Interviewer: The target is the MftR C-terminal domain-containing protein from Actinomycetes.

Target sequence: MNHDSVSGLQWKAFDQEVETMRELLAGLPGELPVLEAVRRAVLGANQYRVGDLAELRMRVSLLAGPVPGLANDDALHYGAWERAVSAYVGRRSGQPADSLYPITVGRVVLAVCCAAYEYWARRADGDLSGYLDAALRSLATGFGYVH

Starting minibinder: MTREEKIEEALDILEKAKKIIGLKMNSEIKPKEVLGRVFYLLVKEYGKDDVLDMSNEEFREAAAEVVEGLSDEEIDDLYEEAIEMSKFLDWLYS

Predicted starting complex, target first:
């Protein structure tokens, strides 16, 4: 299977996930804590898949590595994902989306989601939504959970 | 439940799921699940942007045409898939 062919499908679905996240964040209850709204939007964007999870698992496995610092075209797509979150955080906090706090939240949310994707990709029977949920809940608690 | 009751409940849920599923549709990839195939066929006929821009009434009418053409087995699968989606949607907006 040609990696370039799989990569093309990968970004279309990834970009569609970003658009779904934006739509959900615009419509979720405004009184939710910011990270709870983000958690729900990520889970909602990942709830249904058109393509096969085996294809997603292979894509993540082929691209294994730190999310920040990937190739320039990868950075474009991950940047859009981060900005969907930082734009929302900026709106909720009254800060510019490109200021430190919204940027920090967007970067960290992407990082924990990528950890969940990578962890899931190594599991034969793993539940992607479950791993995303666990990672995002850990972030929301400030990583205070101990066993 | 009757076939008609399953269809009505599935259509209610499809309206609620329009944005989540519709935004993910790719007219070149045919989904395996029946729920996804309903959206695939709508996107193929009307175009993704037009499906997403439909009013609830327009969407329900268009989706009903697709769903009414499904076999009884496909309706059963659609209903089961829709019930799982409904549980998620109830949580999502709670």
């Amino acid at each position: 299977m040609n990696h370039d062919s799989v990569s093309g499908l990968q970004w279309k679905a990834f970009d569609q996930e970003v658009e779904t996240m934006r739509e959900l964040l615009a419509g979720l209850p405004g009184e939710l804590p910011v990270l709870e709204a983000v958690r729900r939007a990520v889970l909602g964007a990942n709830q249904y898949r058109v393509g096969d999870l085996a294809e997603l698992r292979m894509r993540v496995s082929l691209l294994a590595g730190p999310v920040p610092g990937l190739a320039n075209d990868d950075a474009l797509h991950y940047g859009a994902w981060e900005r969907a979150v930082s734009a929302y955080v900026g709106r909720r906090s009254g800060q510019p989306a490109d200021s430190l706090y919204p940027i920090t939240v967007g970067r960290v949310v992407l990082a924990v989601c990528c950890a969940a994707y990578e962890y899931w990709a190594r599991r034969a029977d793993g539940d992607l939504s479950g791993y995303l949920d666990a990672a995002l809940r850990s972030l929301a608690t400030g990583f205070g959970y101990v066993h | 439940m009757t076939r008609e009751e399953k269809i009505e409940e599935a259509l209610d849920i499809l309206e609620k799921a329009k944005k989540i599923i519709g935004l993910k549709m790719n007219s070149e990839i045919k989904p395996k699940e029946v729920l996804g195939r309903v959206f695939y066929l709508l996107v193929k006929e009307y175009g993704k942007d037009d499906v997403l821009d439909m009013s609830n009434e327009e969407f329900r009418e268009a989706a009903a045409e697709v769903v009414e053409g499904l076999s009884d087995e496909e309706i059963d699968d659609l209903y089961e898939e829709a019930i799982e989606m409904s549980k998620f949607l109830d949580w999502l907006y709670s």

All structures and binding outcomes here are computed, not measured. What does E28D+I83M do?

Designer: Neither the binder's loop residue E28 nor its I83, in helix 5, holds a steady target contact. The mutant is a better predicted binder and becomes the incumbent. D28 forms a salt bridge with target K12 while M83 stays unengaged, so the new charge pair is the likelier contributor.

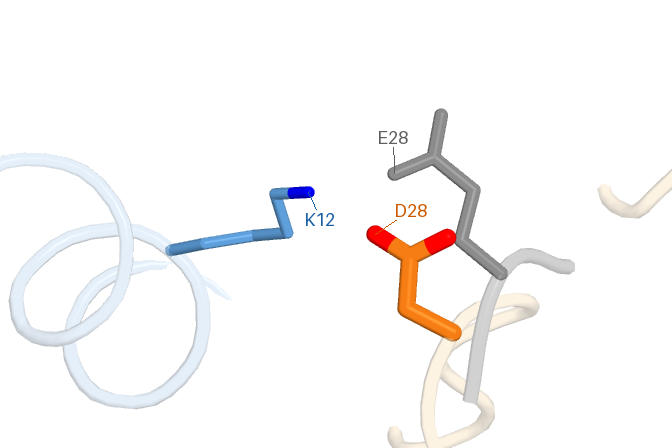
E28D beside target K12, with the old side chain gray, the new one orange and the target blue. Dashes in these pictures mark polar contacts in a single prediction; the text counts only contacts that most of the models share.

Interviewer: And K19L+M25V on top of that?

Designer: K19, in helix 1, packs and pairs its charge with target E23, while the loop backbone at M25 hydrogen-bonds to target Q16. This is predicted to diminish binding greatly. No reliable pose emerges, and the two effects cannot be separated.

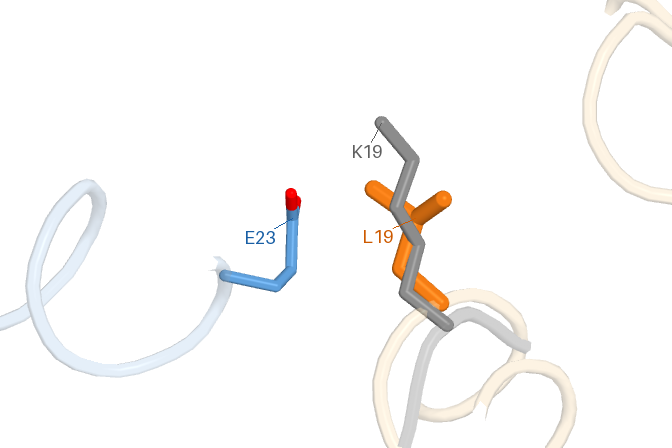
K19L laid onto the earlier pose, near target E23.

Interviewer: What about K24Q+K87E?

Designer: K24, in helix 1, hydrogen-bonds to the backbone of target G44 and A45; K87, in helix 5, has no steady partner. The mutant is a poorer predicted binder. It docks differently, with Q24 against target T104 and R107, suggesting that lysine helps set the pose.

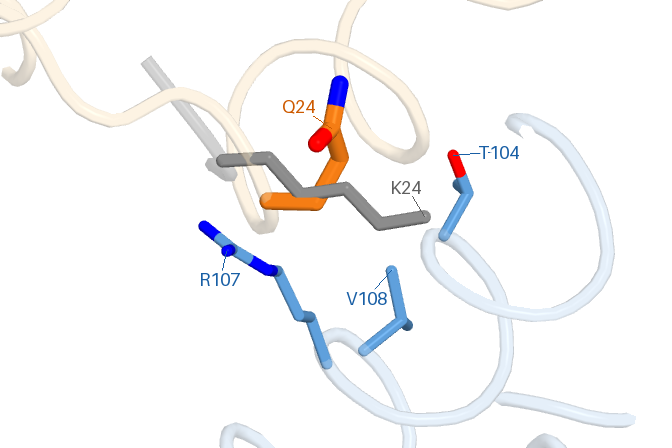
K24Q near target T104, R107 and V108, with the old binder laid onto the new pose.

Interviewer: How does L23D+W91D+L92Q fare?

Designer: L23, in helix 1, lies against target E19, T20 and E23. In helix 5, W91 covers target R40 and L43, and L92 meets target L28 and R40. Predicted binding diminishes sharply, with no dependable pose. Plausibly, polar groups sacrifice hydrophobic packing, and D23 repels the target's glutamates.

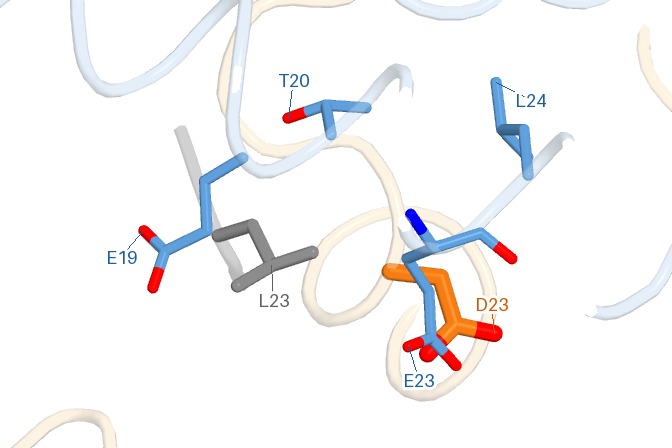
L23D laid onto the earlier pose, near target E19, T20, E23 and L24.

Interviewer: And M25V+E33D+M85Q?

Designer: M25 has its backbone bond to target Q16, loop residue E33 lacks a steady contact, and M85, in helix 5, grazes target Q47. Together the substitutions are predicted to boost binding greatly, and all carry forward. D33 packs against and hydrogen-bonds to target Y48, Q85 bonds to target Q47, and binder N26 gains a bond to target Q16. V25 only brushes target Y48 and V50. The added hydrogen bonds probably help, though no substitution is isolated.

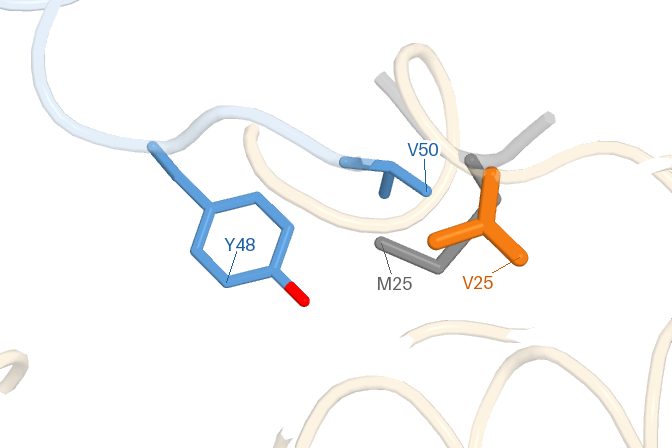
M25V beside target Y48 and V50.

Interviewer: What happens with K19L+G69E?

Designer: K19 still pairs with target E23; G69, in helix 4, has no lasting contact. This is a much poorer predicted binder. Neither new residue engages the target steadily, and binder N26 loses target Q16. Giving up a salt bridge without compensation may be the cost.

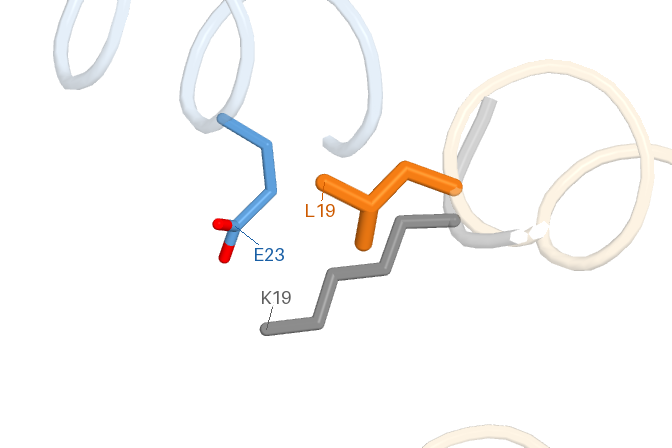
K19L beside target E23.

Interviewer: And I29P+K87E?

Designer: Loop residue I29 rests on target V50, and K87 is unengaged. The pair is predicted to diminish binding substantially. Neither replacement holds a contact, and binder D28 loses its bridge to target K12. Proline's restricted backbone may reshape the loop.

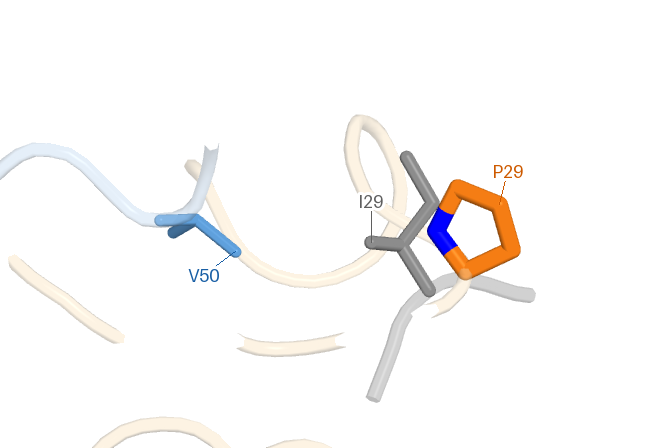
I29P beside target V50.

Interviewer: What of K19L+L41D?

Designer: K19 bridges to target E23, while L41, in helix 2, has no regular target partner. The result is a far poorer predicted binder, without a trustworthy pose. Aspartate might disturb the binder's own packing, but the contacts cannot show that.

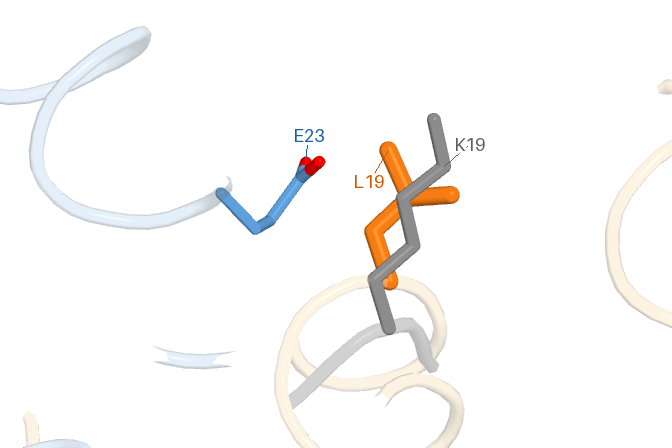
K19L superimposed on the earlier pose, near target E23.

Interviewer: And K19L+L41D+K87E?

Designer: Of these, only K19 engages the target, at E23. Against the incumbent, predicted binding again diminishes greatly. L19 reaches target E23 and L24, but the pose shifts and binder loop contacts with target Q16, Y48 and V50 are lost, probably outweighing that packing.

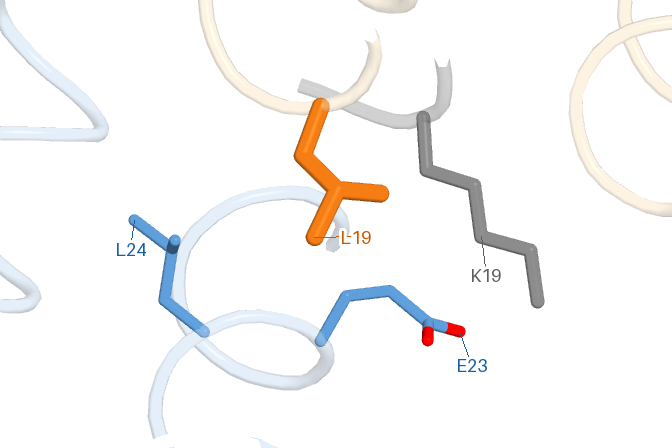
K19L beside target E23 and L24.

Interviewer: How about D33E+L92H?

Designer: D33 bonds to target Y48, and L92 sits against target L28 and R40. The mutant is a much poorer predicted binder, with no convincing pose. Glutamate may be too long for that bond, or histidine too polar for leucine's site.

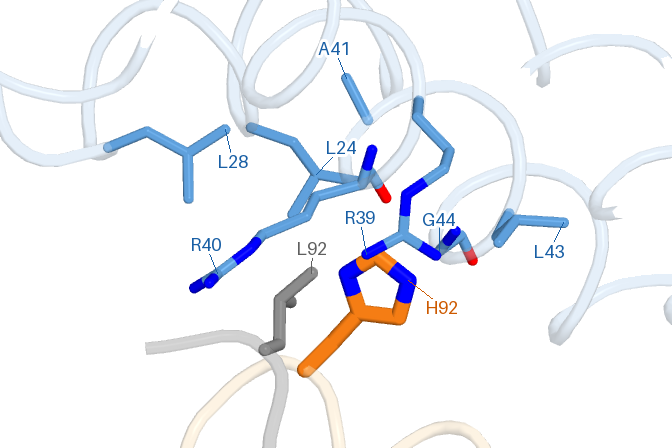
L92H among target residues including L28, R40 and L43.

Interviewer: And K19N+L23V?

Designer: K19 pairs with target E23, and L23 covers target E19 and T20. This is predicted to diminish binding sharply. N19 hardly reaches target E23, V23 meets target Q16 instead, and the bridge to target K12 disappears. Both side chains may be too short.

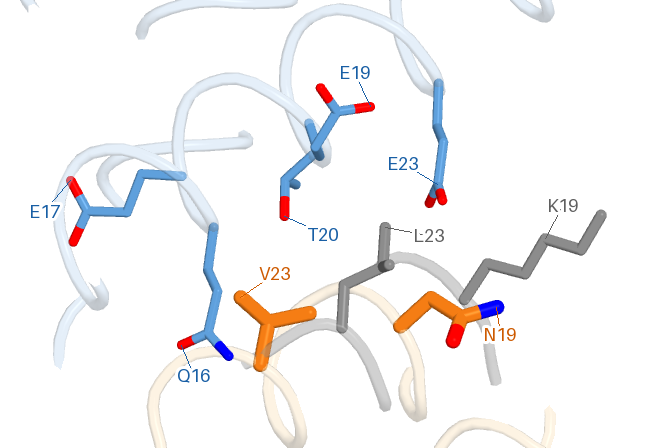
L23V and K19N near target Q16, E19, T20 and E23.

Interviewer: What does P31I+K32S+S94R do?

Designer: All lie in loops: P31 rests on target V50, while K32 and S94 skim target D52 and R40 respectively. A far poorer predicted binder results. I31 and S32 make only glancing contacts, and binder I21 and K24 stop packing against target Y48. Those losses seemingly outweigh gains such as R94's backbone bond to target R40 and D33's bridge to target R49.

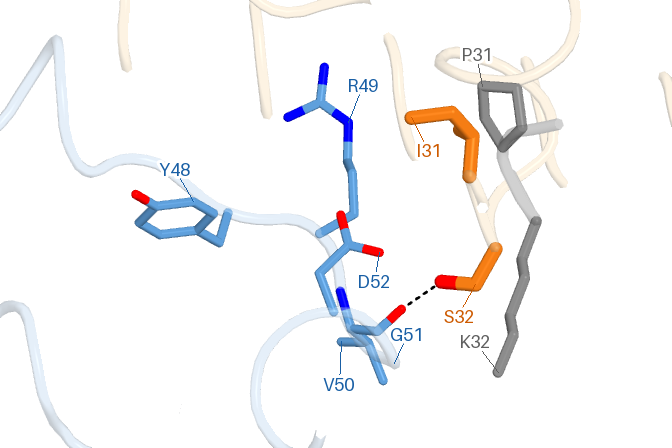
K32S and P31I beside the target stretch from Y48 to D52.

Interviewer: And K24Q+K48R?

Designer: K24 lies along target Q16 and Y48 and bonds to target A45's backbone, though near the like charge of target R49. K48, in helix 3, grazes target Q16. The pair is predicted to diminish binding. R48 bridges to target E19, but Q24 sits against target T20 and A45 without the backbone bond, which may matter more.

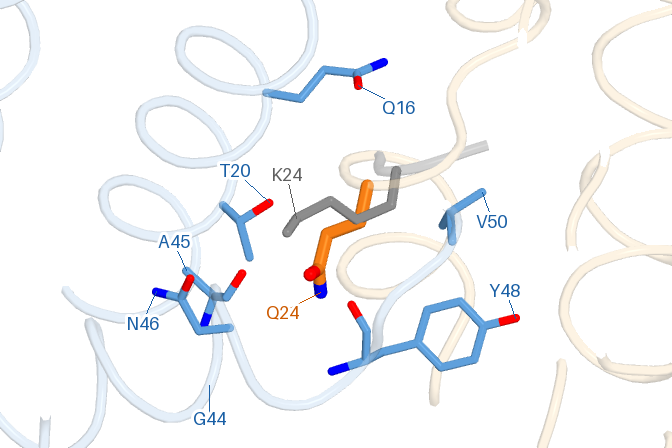
K24Q among target residues including Q16, T20, A45 and Y48.

Interviewer: What about K19L+N26D?

Designer: K19 bridges to target E23, and loop residue N26 bonds to target Q16. This mutant is a better predicted binder and becomes the incumbent. D26 keeps that bond and adds a salt bridge to target K12. L19 packs against target E23 and L24, and binder I20 gains target G44 and Q47. Since earlier K19L mutants fare badly, D26 may supply the compensation, though neither substitution appears alone.

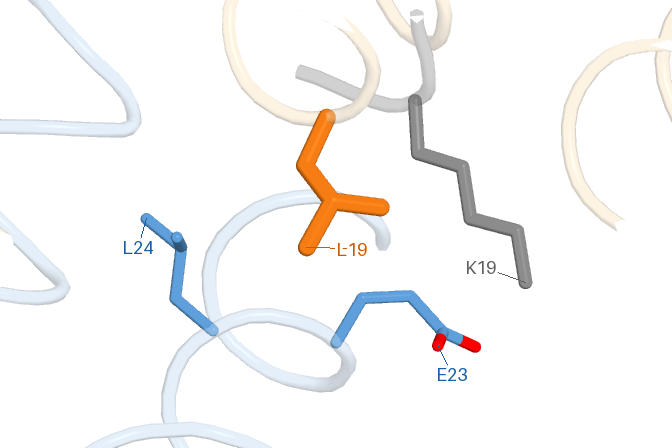
K19L with target E23 and L24.

Interviewer: And L19R+P31E+L92E?

Designer: L19 touches target E23 and L24, P31 target V50, and L92 target L28 and R40. Predicted binding diminishes greatly, and no pose is reliable. Placing charges at these largely nonpolar contacts is a plausible cause.

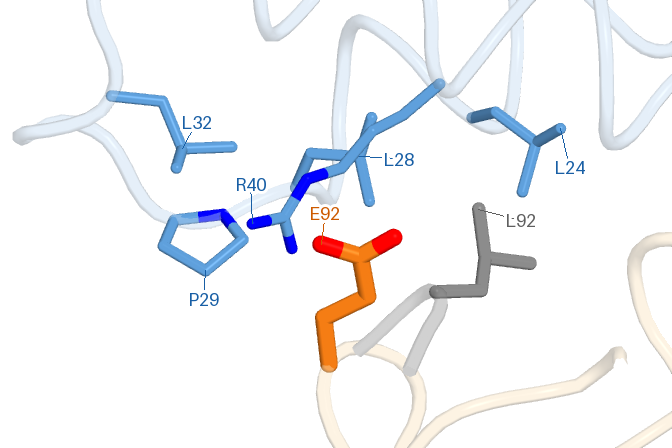
L92E laid onto the earlier pose, near target L24, L28 and R40.

Interviewer: How does L19K+K24S fare?

Designer: L19 lies on target E23 and L24; K24 packs along target Q16 and Y48 and bonds to the backbone of target A45 and Y48. It is a much poorer predicted binder. K19 regains its bridge to target E23, but S24 only skims the surface, probably too short to replace lysine.

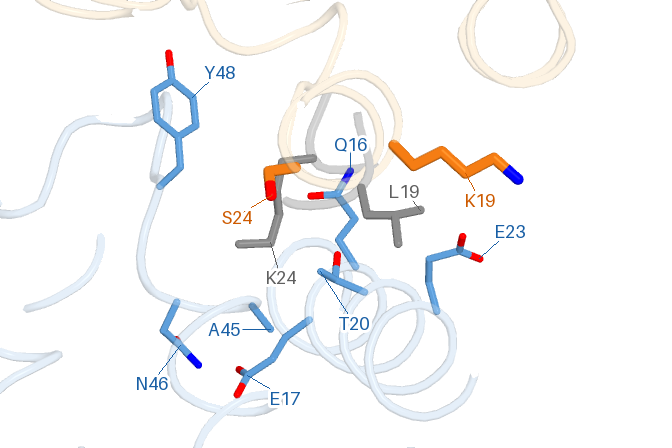
K24S and L19K near target Q16, E23, A45 and Y48.

Interviewer: Which design is best overall?

Designer: The incumbent carrying K19L+M25V+N26D+E28D+E33D+I83M+M85Q, a far better predicted binder than the start, with a confidently modelled interface.

Its sequence: MTREEKIEEALDILEKAKLIIGLKVDSDIKPKDVLGRVFYLLVKEYGKDDVLDMSNEEFREAAAEVVEGLSDEEIDDLYEEAMEQSKFLDWLYS

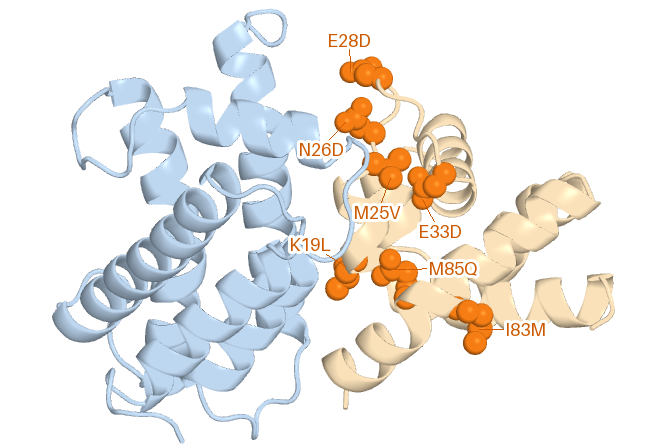
The final complex, with the target pale blue, the binder pale orange and side chains differing from the start as orange spheres.

Interviewer: What does this target want from a binder?

Designer: The predictions favor hydrophobic packing from two binder helices. L19, I20, I21 and L23 cover the target around T20, E23, L24 and Y48, while F88, W91, L92 and Y93 cover target L28, R40 and L43. They also favor lysine at binder position 24, reaching the target backbone, and P31 against target V50. Among polar contacts, they favor aspartates at 26 and 28 facing target K12, aspartate at 33 for target Y48, and glutamine at 85 for target Q47.

Leucine at 19 is favored only alongside D26. The predictions disfavor mutants that shorten K24, put polar residues at 23, 91 or 92, introduce proline at 29 or remove it at 31. Because every mutant combines substitutions, each of these preferences remains an inference.